# Point mutations in a minibinder against RNA polymerase factor sigma C

The target was RNA polymerase factor sigma C from Bacillales.

Target sequence: MDNSEKDSLLETMMITYGDQLTRLAYSYVRDKEIAKDLVQDVFIKSYINWEKFRHESSVKTWLYRITINTAKDYLKSWSYRKLKVSELYQFNTKSNASSEDEALHNWEKNNVKHTVFDLSTKYREVIFLYYYEEFTIKEISELMNIPMSTVKTRLGRGKSKLKEKLERAEIVG

Starting binder sequence: MPSFDEVRATYERYRAEVENPSPLQRRLAEQADEIAAKIGEGLTDDERIDFAILRILFIISVEFARQ

Computed backbone of the complex, before any changes:
């Protein structure tokens, strides 16, 4: 494939998959601008490694794998560790809710999304892939190169951990 | 933990605030509504957790679009 054909293919992949890969990366890193930067890296990696792609999987599956691996590498990096520490020490003071209904509404808006994002990566990723991206257990198994039984166990444990977090949540006025 | 009725009401108010939901947001809401329609039959623990997950992912989808 000459460079002109390769550049045209890259442009097509970016237009076709850019938004959904950014959403996928966001499920890992929780920051849209970081997710955009990671997806730029994904397209660079795909361009460099295009000749290694043997069509043993779809282009979508291949790009999802690169995105997952790139996001996981970011989560292990010093830059992520510095950002996470900063977030942990920057608490917004809880609002003093004027009623029980306001407290419940604020709890849902401000805290419920943290229940999923506070899961460890191995549980969070299977929940997002299964419910958000609608991958089957078999497709998740193939995508992540783990046994279907492991996918099922992680999905079940992820749901159990979410249940615990939701049951432990307190209504704070 | 809030009752299922309280969680459902809060989610329905939040959902009503979303104008022109995306196809993803509509699908998540429809799946949650199918579970909630079983109120007269009683929900299993699994169904309650599925509903919670779908509403959380709906909220996350809306927050993602706003950034």
């Amino acid at each position: 494939m000459d460079n002109s054909e390769k550049d045209s293919l890259l442009e097509t992949m970016m237009i076709t998959y850019g938004d959904q890969l950014t959403r996928l990366a966001y499920s890992y890193v929780r920051d849209k601008e970081i997710a955009k930067d990671l997806v730029q890296d994904v397209f660079i990696k795909s361009y460099i490694n295009w000749e290694k792609f043997r069509h043993e999987s779809s282009v979508k599956t291949w790009l999802y794998r690169i995105t997952i691996n790139t996001a996981k590498d970011y989560l292990k990096s010093w830059s992520y560790r510095k950002l996470k520490v900063s977030e942990l020490y920057q608490f917004n003071t809880k609002s003093n809710a004027s009623s029980e209904d306001e407290a419940l509404h604020n709890w849902e808006k401000n805290n419920v999304k943290h229940t999923v994002f506070d899961l460890s990566t191995k549980y969070r990723e299977v929940i997002f892939l299964y419910y958000y991206e609608e991958f089957t257990i078999k497709e998740i198994s193939e995508l992540m190169n783990i046994p279907m039984s492991t996918v099922k166990t992680r999905l079940g444990r992820g749901k159990s951990k979410l249940k615990e977090k939701l049951e432990r949540a307190e209504i704070v006025g | 933990m809030p009752s299922f009725d309280e969680v459902r009401a809060t989610y329905e108010r939040y959902r009503a605030e979303v104008e022109n939901p995306s196809p993803l947001q509509r699908r998540l809401a429809e799946q949650a509504d199918e579970i909630a329609a079983k109120i007269g039959e009683g929900l299993t623990d699994d169904e309650r957790i599925d509903f919670a997950i779908l509403r959380i992912l709906f909220i996350i989808s809306v927050e993602f679009a706003r950034q």

Every structure and binding effect described here was predicted by computation rather than measured.

(1) The binder mutation R27→Y, in helix 2, was predicted to be severely damaging. The arginine had formed a salt bridge with target E134 and hydrogen bonds to the backbone of target Y131 and Y132. The mutant could not be placed reliably on the target, possibly because a neutral tyrosine cannot supply that combination of positive charge and hydrogen-bond donors. The starting design remained the parent sequence.

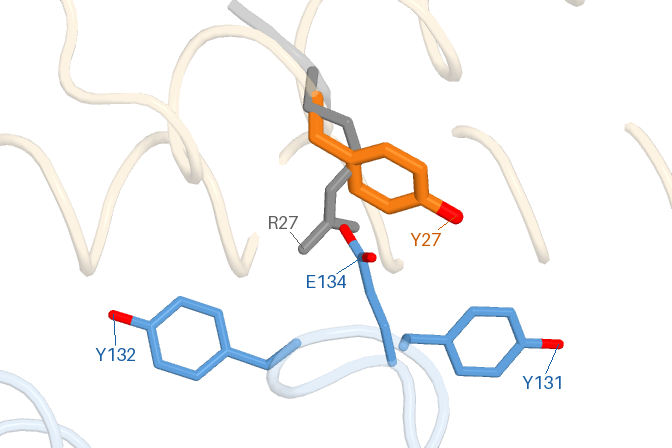
R27→Y near Y131, Y132 and E134, with the old side chain in gray, the new one in orange and the target residues in blue. These views use one predicted model apiece and draw its polar contacts as dashes; only those that persist from model to model count as bonds in the text.

(2) I39→A, also in helix 2, came out ahead in the prediction and was carried forward. Neither the isoleucine nor the alanine kept a lasting contact with the target, so the interface did not explain the gain. Alanine favors helices more than isoleucine does and may have suited the binder's own fold.

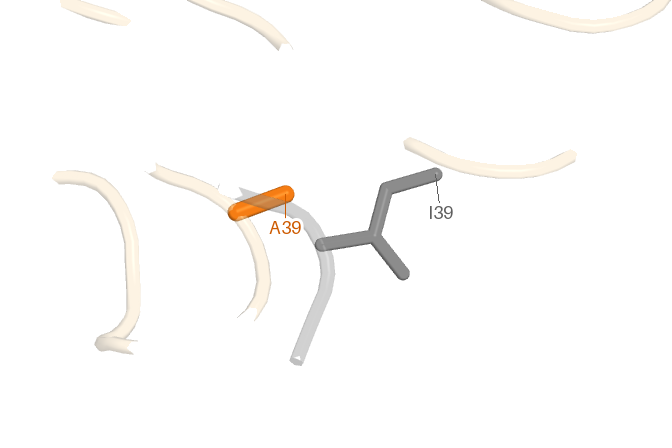
I39→A, with no target residue close enough to be drawn.

(3) The helix 3 mutant F64→K ranked far lower than the parent sequence. The phenylalanine had rested against target T22, R23, Y26 and K32, with a backbone hydrogen bond to K32, whereas lysine gave no dependable model of the complex. Replacing a broad aromatic ring with a positive charge probably both removed packing and introduced repulsion from R23 and K32.

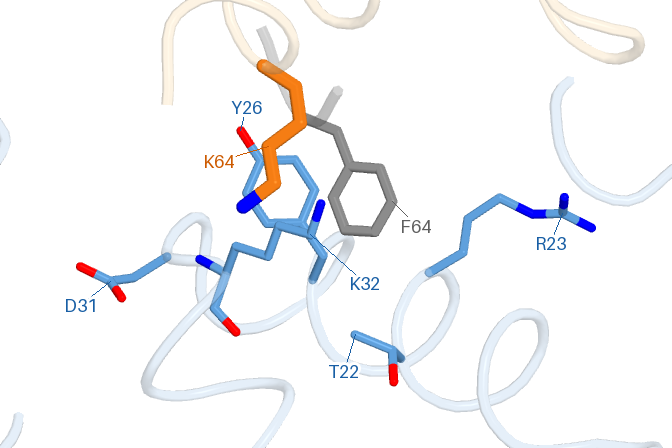
F64→K, overlaid on the pose of the parent sequence, with target T22, R23, Y26, D31 and K32.

(4) With L28→M in helix 2, the design came out behind in the prediction. Both side chains lay against target Y132, but the neighboring binder residue R27 lost its hydrogen bonds to the backbone of target Y131 and Y132. The longer, more flexible methionine may have unsettled this region, and new packing by binder I59 and I60 apparently did not compensate.

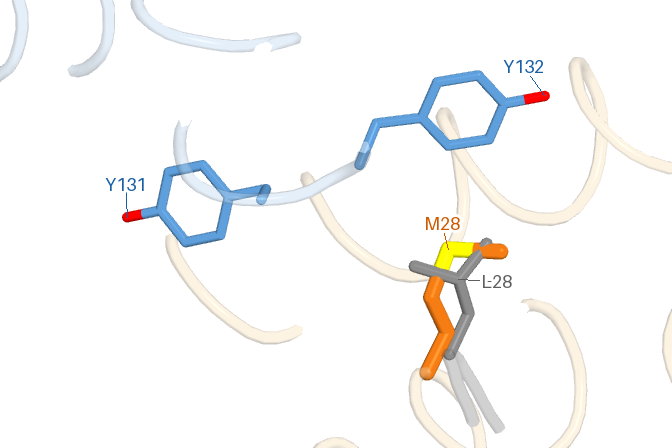
L28→M beside target Y131 and Y132.

(5) The charge reversal E63→K, in helix 3, was predicted to be highly damaging. The glutamate had lain alongside target K113 and formed a salt bridge with it. The mutant's position on the target was uncertain, but the likely cause was that an attractive pair had become two positive charges.

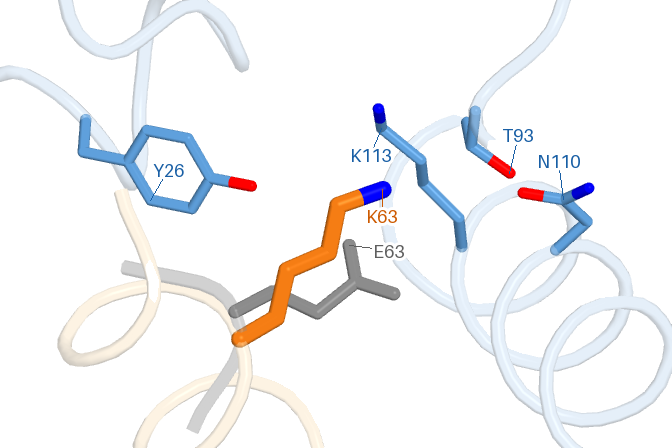
E63→K with target Y26, T93, N110 and K113.

(6) R27→E ranked far below the parent sequence. The salt bridge to target E134 and the hydrogen bonds to the target backbone disappeared, and the new carboxylate sat close to the like charge of E134. Since neutral tyrosine had also fared very poorly, the loss of arginine's interactions probably mattered in addition to any repulsion.

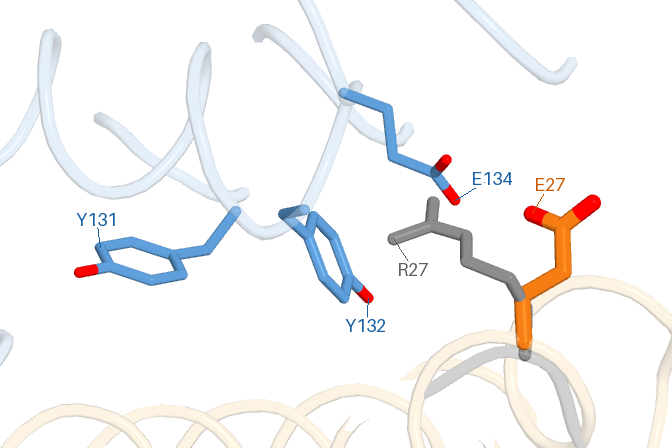
R27→E near target Y131, Y132 and E134.

(7) L24→Q, in helix 2, was predicted to be tolerated, with no gain, and was not retained. Glutamine preserved the leucine's packing against target R23 and Y132 and added hydrogen bonds to R23 and the Y132 backbone. Meanwhile, binder R27 lost its hydrogen bonds to the target backbone, and binder Q31 lost its bond to target E134. The gains and losses may have cancelled.

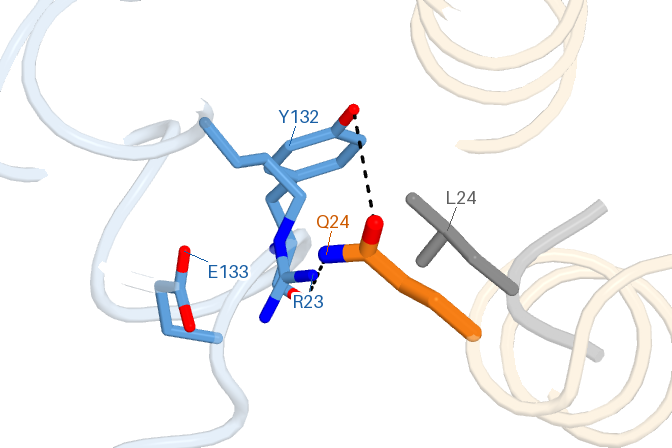
L24→Q with target R23, Y132 and E133.

(8) S61→D, in helix 3, was predicted to be advantageous and joined I39→A in the parent sequence. Serine had simply rested against target Y132. Aspartate kept that contact, formed a hydrogen bond with the tyrosine and made a salt bridge with target R23. A short acidic side chain appeared well matched to a site offering both a hydroxyl donor and a positive charge.

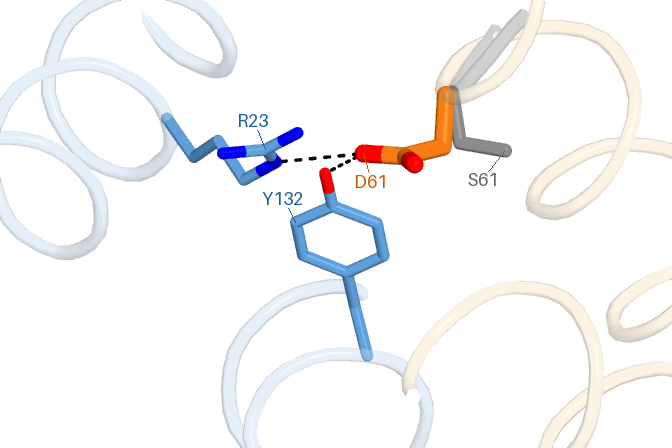
S61→D beside target R23 and Y132.

(9) The helix 3 mutant F51→Y ranked higher and became the parent sequence. Neither ring was in steady contact with the target, but the binder's N-terminal contacts shifted: M1 moved from target E167 to K165, and P2 from target E170 to N111 and V112. Binder E63 also lost its packing against target K113. The benefit was presumably indirect, and these changes did not establish its cause.

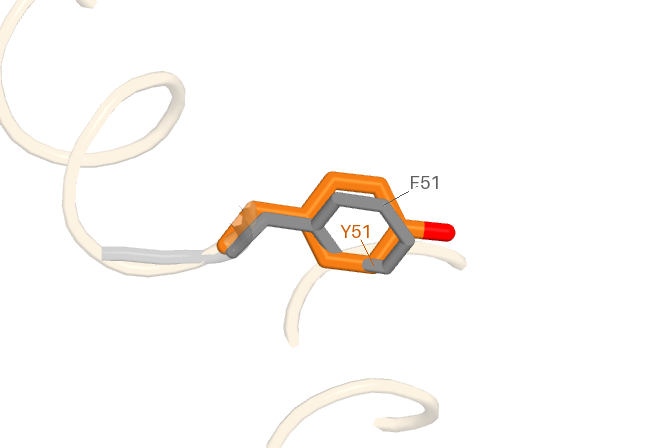
F51→Y, with no target residue near enough to be shown.

(10) Shortening a helix 3 side chain by I56→V put the design behind in the prediction. Isoleucine had reached target V112, V116 and L162, while valine reached only V112 and V116. Several N-terminal contacts acquired with F51→Y were also lost. The smaller residue probably filled this hydrophobic patch less well, although the N-terminal shift may have contributed.

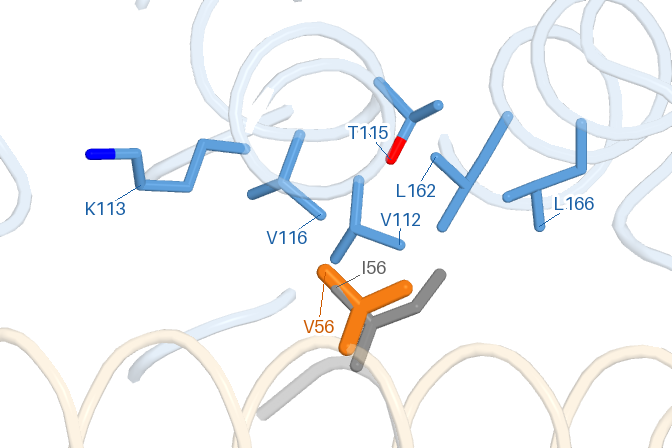
I56→V among target V112, K113, T115, V116, L162 and L166.

(11) F4→L, in helix 1, ranked about level with the parent sequence, which was kept. Phenylalanine had touched target K163, L166 and E170, and leucine retained only L166, suggesting that the ring's wider reach was dispensable. Binder I56 also lost contact with target L162, so that loss alone seemed insufficient to explain the result for I56→V.

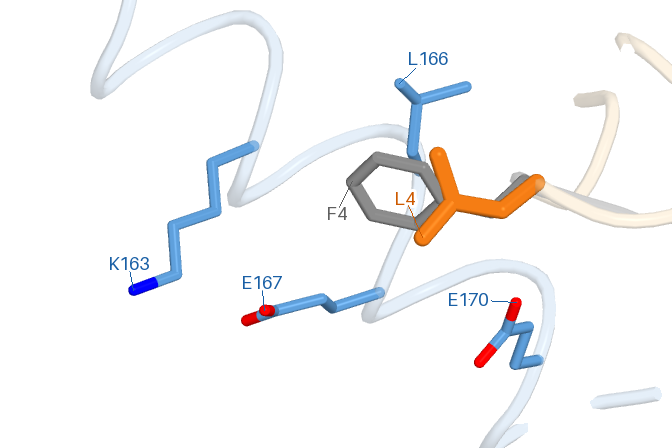
F4→L with target K163, L166, E167 and E170.

(12) The adjacent mutation D5→S made little difference to the prediction and was not adopted. Aspartate had only grazed target E170, whereas serine formed side-chain and backbone hydrogen bonds with it. Binder S3 also gained a hydrogen bond to E170, but binder R48 lost its salt bridge there. The target glutamate seemed to have exchanged partners without net benefit.

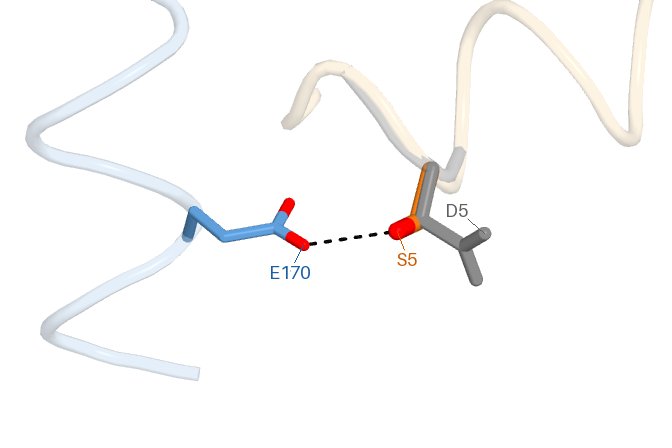
D5→S beside target E170.

(13) F4→I was predicted to be tolerated but did not displace the parent sequence. Isoleucine maintained packing against target L166 and made a backbone hydrogen bond to target E170. Binder M1 and P2 lost contact with target K165 and N111, respectively, and the salt bridge from binder R48 to E170 opened, all without evident net cost.

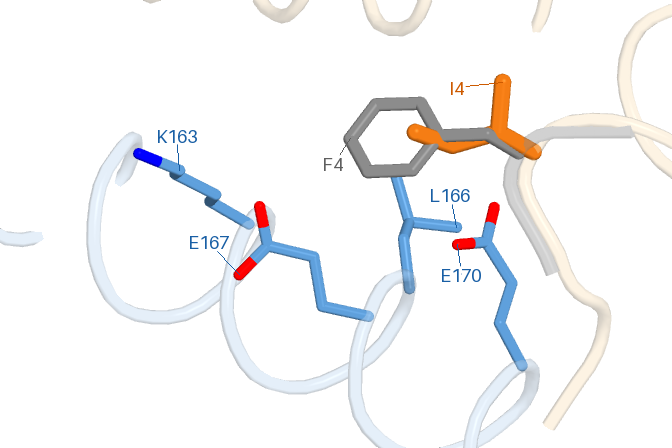
F4→I near target K163, L166, E167 and E170.

(14) I53→V, in helix 3, came out roughly even in the prediction, and isoleucine was kept. Valine stayed against target Y131 but no longer reached target L162. The same shortening had been unfavorable at binder position 56, so position 53 appeared less sensitive to a small loss of volume.

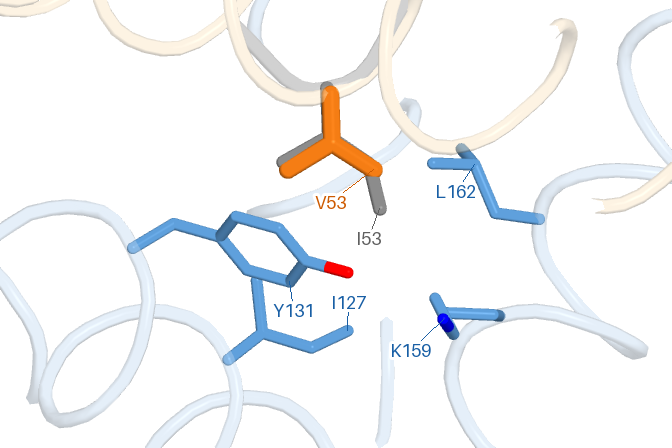
I53→V with target I127, Y131, K159 and L162.

(15) The ranking was essentially unchanged by L57→M in helix 3, which was not carried forward. Methionine kept the leucine's contacts with target F128 and Y132 and traded target Y131 for I127. Binder L54 picked up Y131, while binder L28 and I56 lost contact with target Y132 and L162, respectively. This largely aromatic surface seemed able to accommodate either nonpolar side chain.

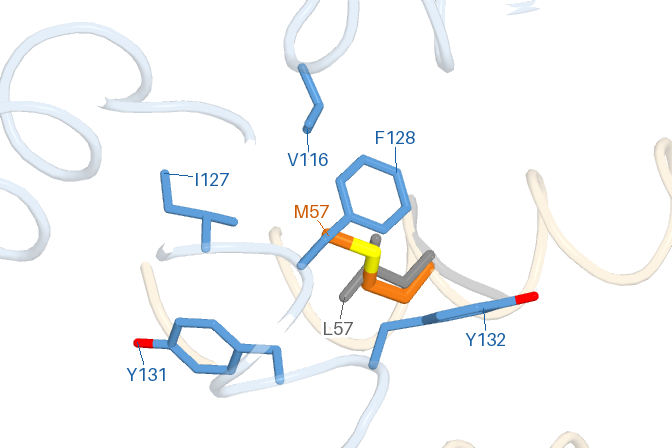
L57→M among target V116, I127, F128, Y131 and Y132.

(16) F4→Y ranked alongside the parent sequence and was set aside. Tyrosine lay against target L166 and E170 but not K163, and binder I56 again lost target L162. Every residue tried at binder position 4 preserved the L166 contact, which may explain why they performed alike.

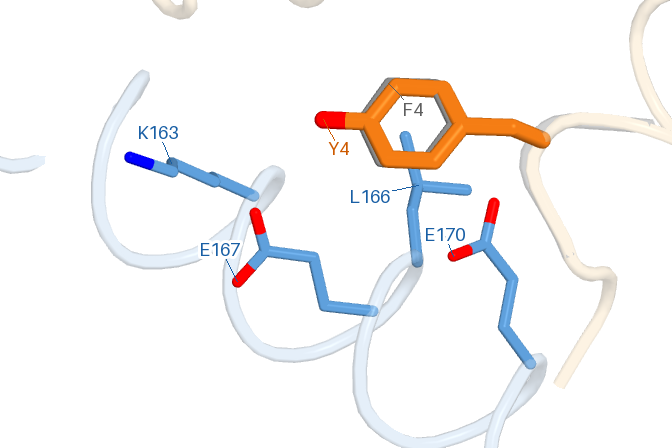
F4→Y beside target K163, L166, E167 and E170.

(17) A52→W, in helix 3, was predicted to be damaging. Alanine had scarcely reached target L166, and tryptophan made fuller contact with it. Binder I56 gained target T115, but binder P2, S3 and T10 lost their contacts with target T115, A169 and V112, respectively. The bulky indole may have pushed the binder's N-terminal segment away from the target.

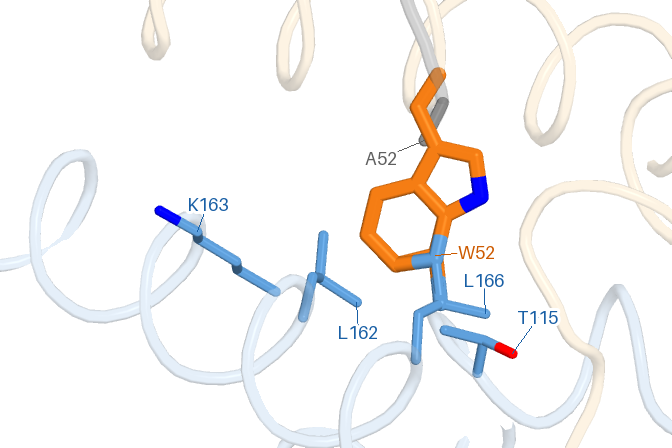
A52→W with target T115, L162, K163 and L166.

(18) Q67→S, at the binder's C-terminus, was predicted to be neutral and left the parent sequence unchanged. Serine gave up the glutamine's packing against target K32 but preserved the backbone hydrogen bond to it, suggesting that the terminal side chain contributed little.

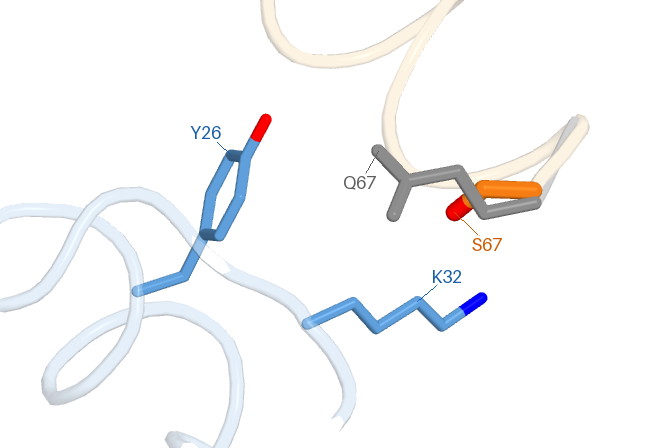
Q67→S near target Y26 and K32.

The best design combined I39→A, S61→D and F51→Y. It ranked far higher than the starting design, and its interface was predicted with confidence.

Final binder sequence: MPSFDEVRATYERYRAEVENPSPLQRRLAEQADEIAAKAGEGLTDDERIDYAILRILFIIDVEFARQ

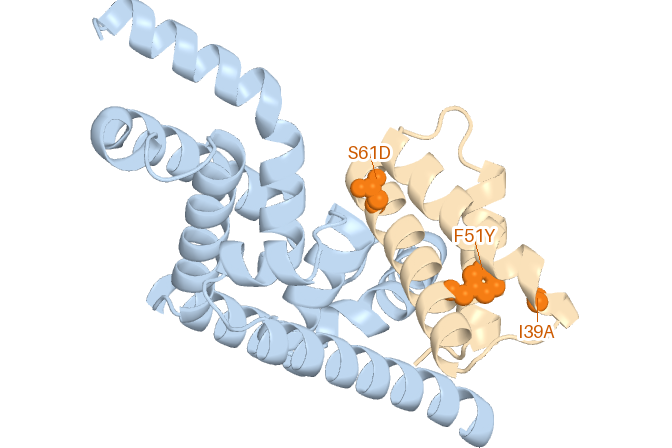
The final complex, with the target in pale blue, the binder in pale orange and the side chains that differ from the start as orange spheres.

Overall, the predictions favored a binder with a nonpolar face on helix 3, where I53, I56, L57 and I60 covered target V112, V116, F117, F128, Y131, Y132 and L162. Isoleucine was preferred to valine at binder position 56, while valine at 53 and methionine at 57 were tolerated. Further along, the aromatic F64 was strongly preferred to lysine against target T22, R23, Y26 and K32. Binder position 4 accepted each of the sizeable aliphatic and aromatic residues tried against target L166.

Around this core, the predictions favored complementary charges: arginine at binder position 27 for target E134 and the nearby backbone, aspartate at 61 for target R23 and Y132, and glutamate at 63 for target K113. Binder D45, D46 and D50 also paired with target K159 or K163, although these positions were not tested. Away from the interface, alanine at 39 and tyrosine at 51 were favored for reasons that remained unclear. The changes to avoid, according to the predictions, were removing the arginine at 27, placing lysine at 63 or 64 and, less severely, introducing methionine at 28, tryptophan at 52 or valine at 56.